# Side-chain swaps in a minibinder for an Apiospora CVNH protein

The target was a CVNH domain-containing protein from Apiospora, possibly one domain of a longer chain.

Target sequence: MKAVQIISALIAVSSAVNWGNNCFDEQLDAATGLLTANCDAGDGQGTLKPASINLNECYGWANQKLAAIPQGNYGDSCTDCSISRLVHRLPIYRKTVWLNCTCGDPPVDASLNTGKATPDPFRSGAHHGTAQANKYTLIAEVTSLKNEFGVLKC

Starting binder, 85 residues: GKFVFRIVAIDEETGEVEEIYITVDDEGNAIFKVLGEEVKAKVPPPRTFREAERAGDKLVDEAMKVYKKRGIKLSYIPVEIREVN

This is the structural model for those sequences.
């Protein structure tokens, strides 16, 4: 259901940082999960550098959804994957790049905004060393794809 | 590459959603409907996502003309751009 995907994507946990604003010509090799793009090198001259990252390193299928999971190997559970770019006109101009797949058993359509931060239980203050710390760690921002001076990282 | 476009528009007052699916032919022609009204647009055929973004902007501009003519204010009107092989 295409409209449902868009509505779900609008629940923003505000990350203003996403690679879709300064990377271009993105392509996904659906068979391998390799994403390529031409990304702004951050040199103030508009230089674009070829960049690549395997999205299996970044995303996985869990709890009936695509999610940011280090080494999540989404390709093990998802087929017919593609990327799309949304260009938003309102309320302000911005761009987002989406991973779209058919995942799970039974198969369902799933989509994920690759520029949206999601909680990472292991990356924020998790050194409190208790179950209570894990609770608060879940609200920590999970790093999505970033363009760091022409290099894609997650 | 070849690209397909999907515009999603949400009426601010009613919350009604319109989805508009658009393809651009090899000569740059696109024909689609907005609120049942046929719209014809001409854009350079895109070969990259950057060119497709420019094409998508023009397609949104043409769609917005219909909404404006009908007095409809929008809360949301992204264009989704997908490359097809």
């Amino acid at each position: 259901m295409k409209a449902v995907q868009i509505i779900s994507a609008l629940i923003a946990v505000s990350s203003a940082v996403n690679w879709g604003n300064n990377c271009f010509d993105e392509q996904l090799d659906a068979a391998t999960g390799l994403l390529t793009a031409n990304c702004d090198a951050g040199d103030g001259q508009g230089t674009l550098k070829p960049a690549s990252i395997n999205l299996n390193e970044c995303y996985g299928w869990a709890n009936q959804k695509l999610a940011a999971i280090p080494q999540g190997n989404y390709g093990d559970s998802c087929t017919d994957c593609s990327i799309s770019r949304l260009v938003h006109r309102l309320p302000i101009y911005r761009k987002t790049v989406w991973l779209n797949c058919t995942c799970g058993d039974p198969p369902v359509d799933a989509s994920l905004n690759t520029g949206k931060a999601t909680p990472d239980p292991f990356r924020s203050g998790a050194h409190h060393g208790t179950a209570q710390a894990n609770k608060y760690t879940l609200i920590a921002e999970v790093t999505s794809l970033k363009n760091e001076f022409g290099v894609l990282k997650c | 590459g070849k690209f397909v476009f999907r515009i999603v528009a949400i009426d601010e007052e009613t919350g009604e959603v319109e989805e508009i699916y658009i393809t651009v032919d090899d000569e740059g022609n696109a024909i689609f409907k907005v609120l049942g009204e046929e719209v014809k647009a001409k854009v350079p055929p895109p070969r990259t996502f950057r060119e497709a973004e420019r094409a998508g902007d023009k397609l949104v501009d043409e769609a917005m003309k219909v909404y404006k003519k009908r007095g409809i204010k929008l809360s949301y009107i992204p264009v989704e751009i997908r490359e097809v092989n």

The site comprised the target strand from Ser82 to Leu90, strand residues Lys95 and Asn100, and loop residues Phe24, Asp25, Glu26, Pro91 and Tyr93. The binder's strand 5 paired with the target strand, while its helix 1 faced the charged side chains nearby.

All structures and binding effects were computed, and none was checked by experiment. Each design carried two swaps in the binder and was compared with the template, the best sequence up to that point.

## Strand 5 and the target strand

Design 1, D11L with I77E, underperformed the starting template in silico. Binder Ile77 had packed against target Arg89 and Leu90, whereas Asp11, in strand 1, had no consistent contact. The variant could not be placed reliably. Glutamate could in principle pair with arginine, but may be a poor neighbor for leucine.

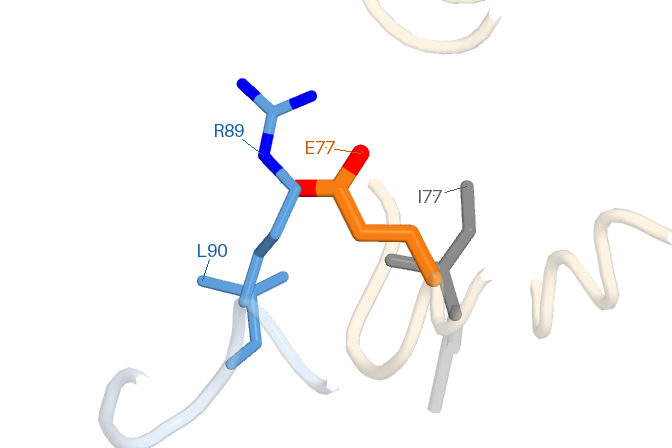
I77E near target Arg89 and Leu90, with the old side chain gray, the new one orange and target residues blue. In every panel, a dashed line is a polar contact in that particular model; the discussion ignores those that don't recur across predictions.

Design 2 combined Y76F and I81L, and the predicted effect was negative. Binder Tyr76 had grazed target His88 and Leu90, and Ile81 had formed a backbone hydrogen bond with target Arg85. No dependable complex emerged, a result these contacts did not explain for such conservative swaps.

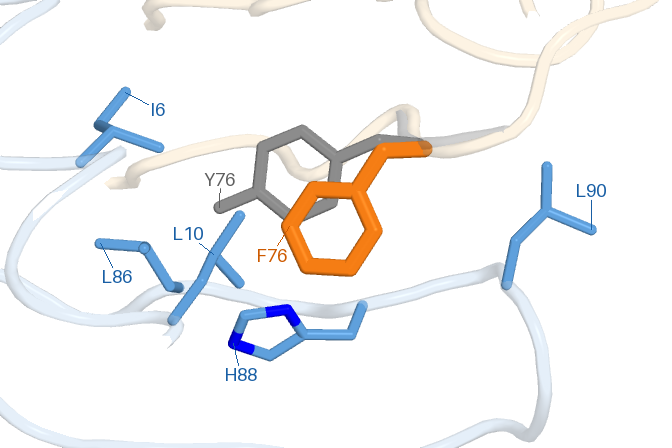
Y76F overlaid on the template pose, near target Leu86, His88 and Leu90.

Y76F and I77K together, in design 3, underperformed by a wide margin in silico. The binding mode became uncertain. Lysine put a positive charge where binder Ile77 had packed on target Arg89 and Leu90, so repulsion was plausible, although Y76F may also have contributed.

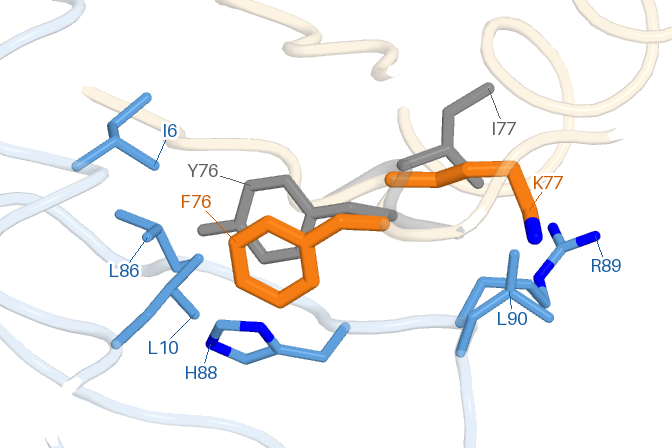
Y76F and I77K overlaid on the template pose, near target His88, Arg89 and Leu90.

## The helix, the binder's sheet and their surroundings

For design 4, F49R with S75Y, the predicted effect was strongly negative. Binder Phe49, in helix 1, had rested on target Glu26 and Arg85, while Ser75, in strand 5, had only brushed target Leu90. The model found no convincing arrangement, and the loss of one aromatic ring could not be separated from the addition of another.

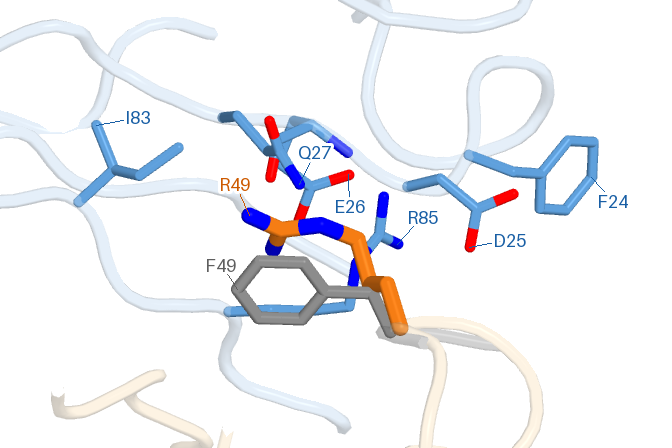
F49R overlaid on the template pose, near target Asp25, Glu26 and Arg85.

Design 5 carried Y21F and E80Q and greatly underperformed in silico. Binder Tyr21, in strand 2, had no lasting target contact, but Glu80, in strand 5, had hydrogen-bonded to target Ser84 and packed on Ser84 and Leu86. The complex was no longer well defined. Glutamine keeps glutamate's shape without its charge, so the carboxylate may have mattered.

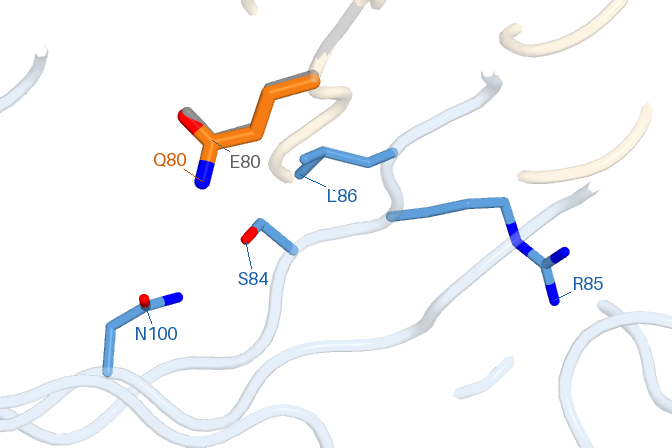
E80Q overlaid on the template pose, near target Ser84, Arg85 and Leu86.

The predicted effect of V8L and T23V, in design 6, was negative. Neither binder Val8, in strand 1, nor Thr23, in a loop, had touched the target consistently, yet the variant could not be positioned with confidence. Interface contacts offered no explanation.

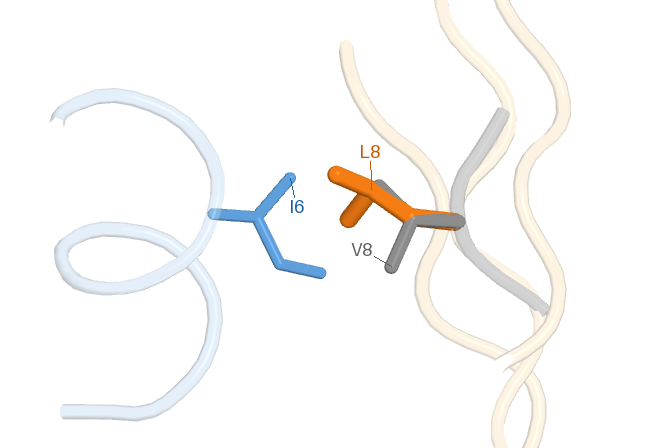
V8L overlaid on the template pose, with target Ile6.

Design 7, Y76H with E80F, markedly underperformed in silico. Its placement was unreliable. Binder Tyr76 had made only glancing contacts, whereas phenylalanine at position 80 could not reproduce glutamate's side-chain hydrogen bond to target Ser84, making that swap the likelier cause.

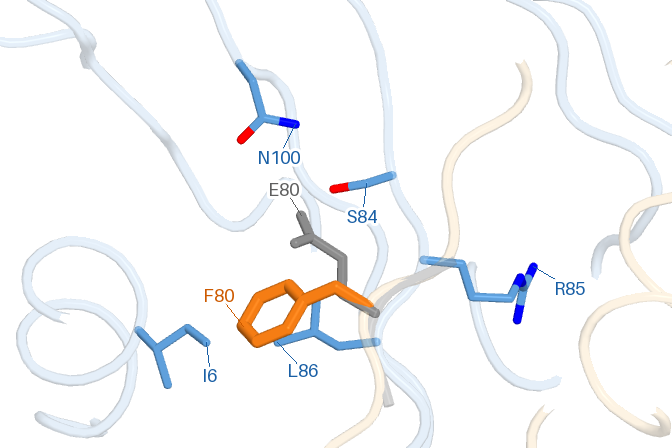
E80F overlaid on the template pose, near target Ser84, Leu86 and Asn100.

E53L and I77Q gave design 8 a large negative predicted effect. Binder Glu53, in helix 1, had formed salt bridges with target Arg85 and Lys95 and packed on Val87. Leucine cannot pair with those charges, and glutamine replaced the nonpolar Ile77 beside target Leu90. Either swap might explain why no credible complex was obtained.

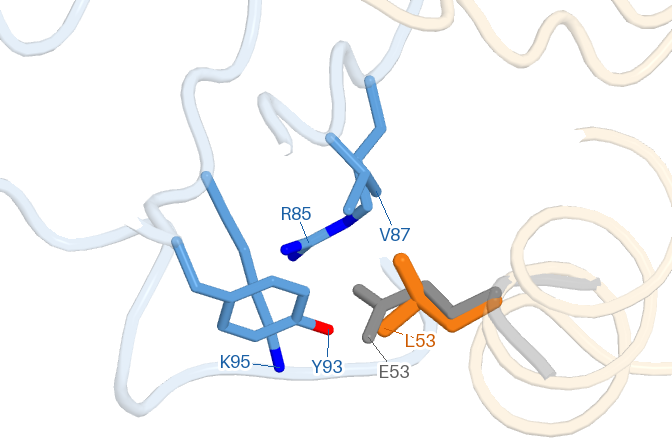
E53L overlaid on the template pose, near target Arg85, Val87 and Lys95.

## The strand pairing and the Glu26–Arg85 patch

Design 9, Y76Q with P78A, outperformed the template in silico and replaced it. Binder Gln76 remained peripheral, skimming target Leu90 and Pro91. Ala78 packed on target Leu86 as well as the His88 that proline had touched. Between the swaps, binder Ile77 gained backbone hydrogen bonds to target Arg89 and Leu90, and in the helix Arg50 gained packing on target Asp25. Proline restricts backbone geometry, so its removal may have let the strands pair further, though neither swap was tested alone.

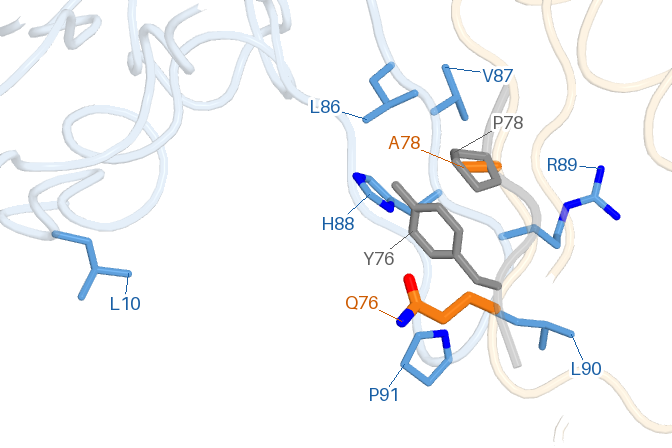
Y76Q and P78A near target Leu86, His88, Leu90 and Pro91.

With F49I and V79P, design 10 underperformed the new template severely in silico. Binder Phe49 had packed on target Glu26, Ile83 and Arg85, and Val79 had bonded backbone to backbone with target Val87. The variant had no trustworthy binding mode. Proline lacks an amide hydrogen and probably interrupted the pairing, obscuring any effect of F49I.

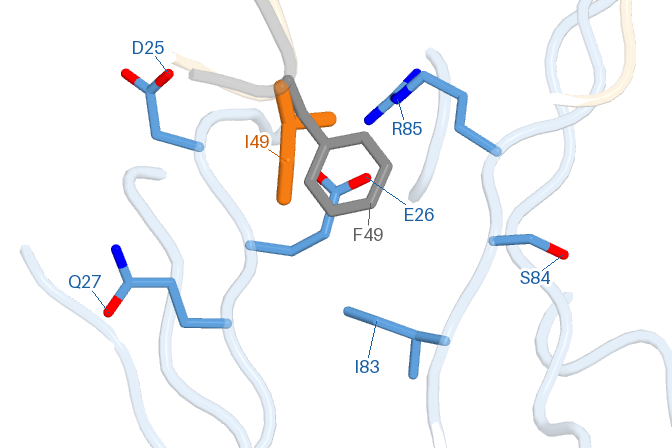
F49I overlaid on the template pose, near target Glu26, Ile83 and Arg85.

Design 11 paired F49R with E53W, and its predicted effect was negative. Binder Arg49 left target Ile83 and Arg85, packing instead on Asp25 and Gln27 and hydrogen-bonding to the Glu26 backbone. Trp53 lay against target Phe24 and Arg85, giving up glutamate's salt bridge to Lys95 and packing on Val87. Binder Arg50 and Ile77 also lost packing on target Asp25 and Arg89, respectively. The new aromatic contacts apparently did not offset these losses.

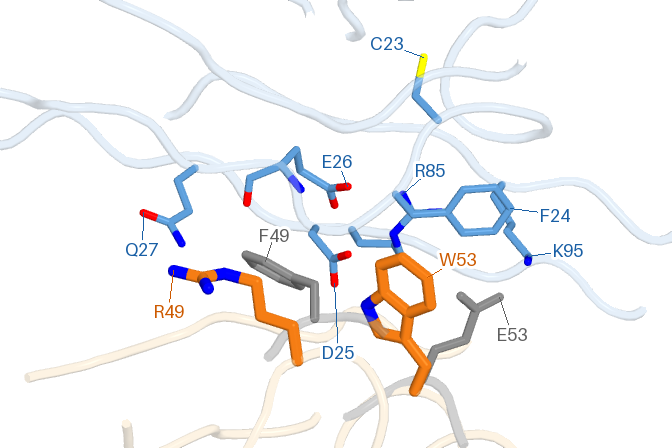
E53W and F49R near target Phe24, Glu26, Arg85 and Lys95.

V79I and E80G, in design 12, underperformed in silico. Binder Ile79 retained the backbone bond to target Val87, but Gly80 lost the hydrogen bond to target Ser84 and the packing on Ser84 and Leu86. Binder Arg50 also stopped packing on target Asp25. Glycine was the more probable cause, since it removes the side chain and tends to destabilize strands.

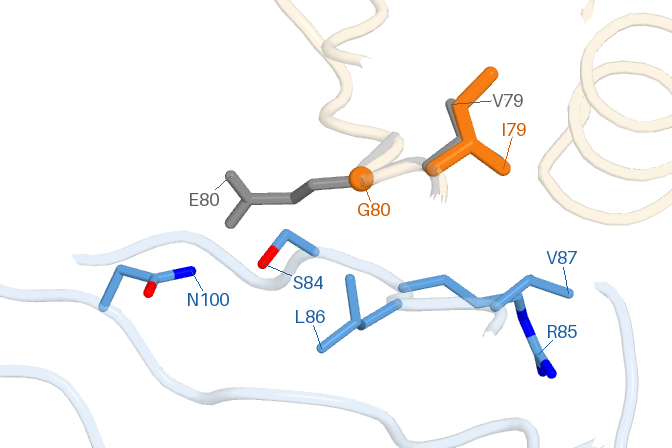
E80G and V79I near target Ser84, Leu86 and Val87.

Design 13, F49R with R50E, was about level with the template in silico and was not kept. Binder Glu50 gave up arginine's salt bridge to target Asp25 and packing on Phe24, while Arg49 settled against target Asp25 and Glu26. Binder Glu83 gained a hydrogen bond to target Gln27, and Ala78 lost its packing on target Leu86. Moving the positive charge by one position may have kept the acidic loop adequately matched.

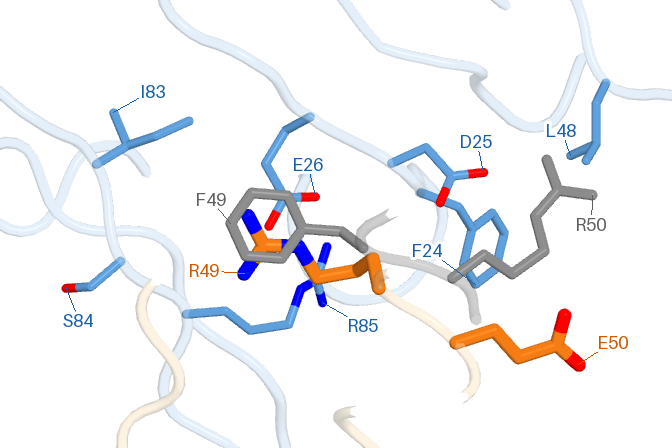
F49R and R50E near target Phe24, Asp25 and Glu26.

The predicted effect of I77L and V79M, in design 14, was roughly neutral, and the template stayed. Binder Leu77 preserved the backbone bonds and packing with target Arg89 and Leu90. Met79 kept its backbone bond to target Val87 and added packing there, while binder Ala78 lost packing on target Leu86. Both positions seemed to tolerate another aliphatic side chain.

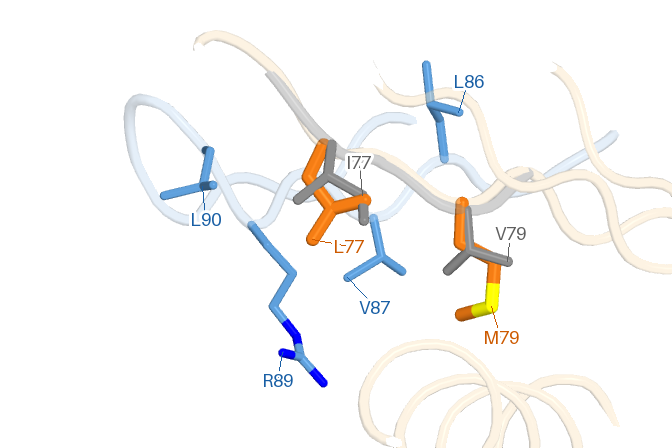
I77L and V79M near target Val87, Arg89 and Leu90.

Design 15 introduced I77D and R82D and underperformed heavily in silico. Binder Ile77 had held target Arg89 and Leu90, and Arg82 had packed on target Ser84. The model could not settle on a complex. Aspartate is short, charged and poorly suited to strands, and may have weakened both ends of the pairing.

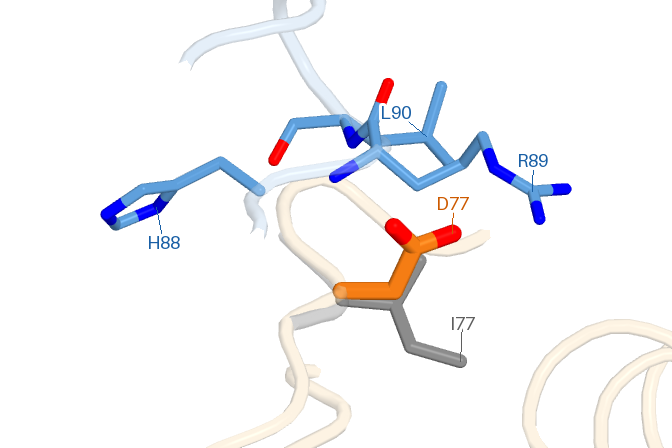
I77D overlaid on the template pose, near target His88, Arg89 and Leu90.

For design 16, F49M with I81L, the predicted effect was positive, and it became the template. Binder Met49 kept the packing on target Glu26 and Arg85, though not Ile83. Leu81 retained its backbone bond to target Arg85 and added packing against it, while binder Glu80 lost packing on target Leu86. The two nonpolar side chains may have fitted the arginine's aliphatic stem better. I81L had also appeared in the underperforming design 2, so any benefit may depend on context.

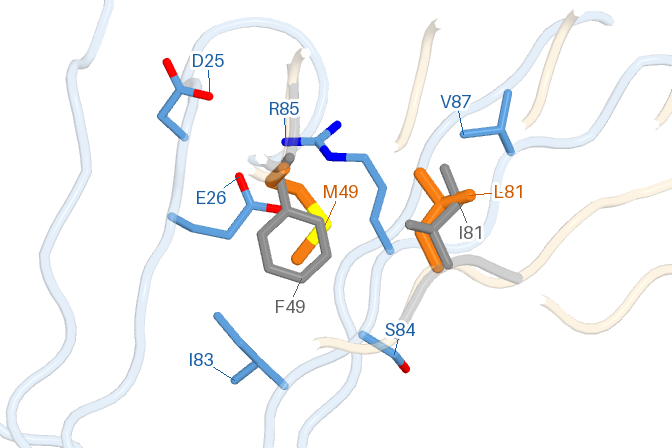
F49M and I81L near target Glu26, Ile83 and Arg85.

## Around target Arg89 and Ser82

Design 17, D57N with E83P, outperformed that template in silico and was carried forward. In helix 1, binder Asn57 exchanged aspartate's salt bridge to target Arg89 for a hydrogen bond and kept the bond involving the backbone. Pro83, like the glutamate before it, touched the target only lightly, but neighboring binder Arg82 gained a hydrogen bond to target Ser82. Proline may have steadied this end of the strand, and binder Asp61 could still supply a countercharge for target Arg89.

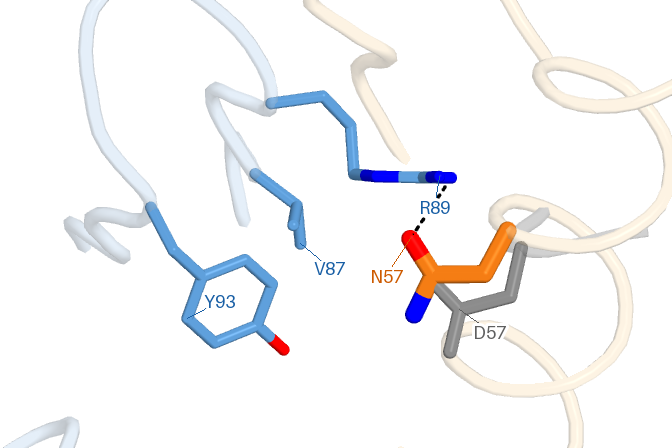
D57N near target Val87, Arg89 and Tyr93.

M64R and R82Q, in design 18, had a strongly negative predicted effect. Binder Met64, in helix 1, had lain just within reach of target Arg89 and Leu90. Binder Arg82 had hydrogen-bonded to target Ser82 and packed on Ser84 and Asn100. No reliable placement was found. Repulsion between the new arginine and target Arg89, or the shorter reach of glutamine, could have been responsible.

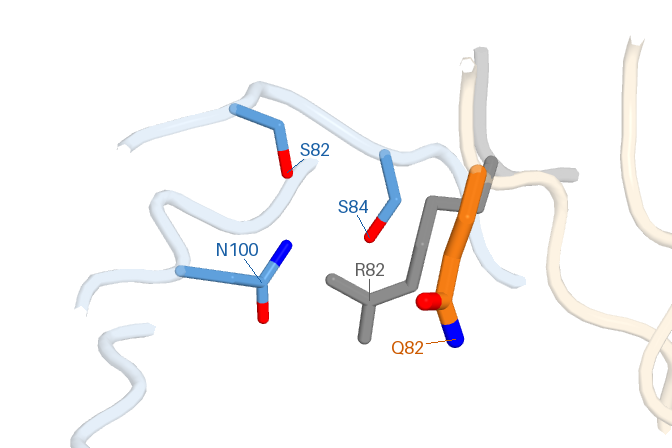
R82Q overlaid on the template pose, near target Ser82, Ser84 and Asn100.

## The interface as a whole

Design 17 was the best overall, carrying F49M, D57N, Y76Q, P78A, I81L and E83P. It far outperformed the starting binder in silico, and its interface was predicted with confidence.

Final binder: GKFVFRIVAIDEETGEVEEIYITVDDEGNAIFKVLGEEVKAKVPPPRTMREAERAGNKLVDEAMKVYKKRGIKLSQIAVELRPVN

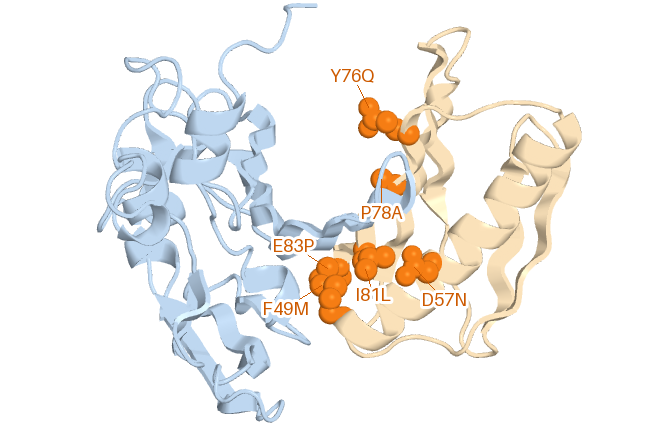
The final complex, with the target pale blue, the binder pale orange and side chains that differ from the start as orange spheres.

Because swaps came in pairs, preferences at single positions remained inferences. The predictions favored continuous backbone pairing of binder positions 77, 79 and 81 with target Arg89 and Leu90, Val87, and Arg85, respectively. Aliphatic side chains suited those positions, with alanine at 78 against target His88. Binder Glu80 and Arg82 supplied hydrogen bonds to target Ser84 and Ser82.

On the binder's helix, the predictions favored methionine at 49 against target Glu26 and Arg85, a nearby arginine for target Asp25, and Glu53 between target Arg85 and Lys95. Binder Asn57, Val60 and Asp61 met target Arg89 with hydrogen bonds, packing and a salt bridge.

The predictions disfavored designs with a polar or charged residue at binder position 77, proline at 79, or replacement of Glu53, Glu80 or Arg82. Proline was accommodated at position 83, beyond the paired segment.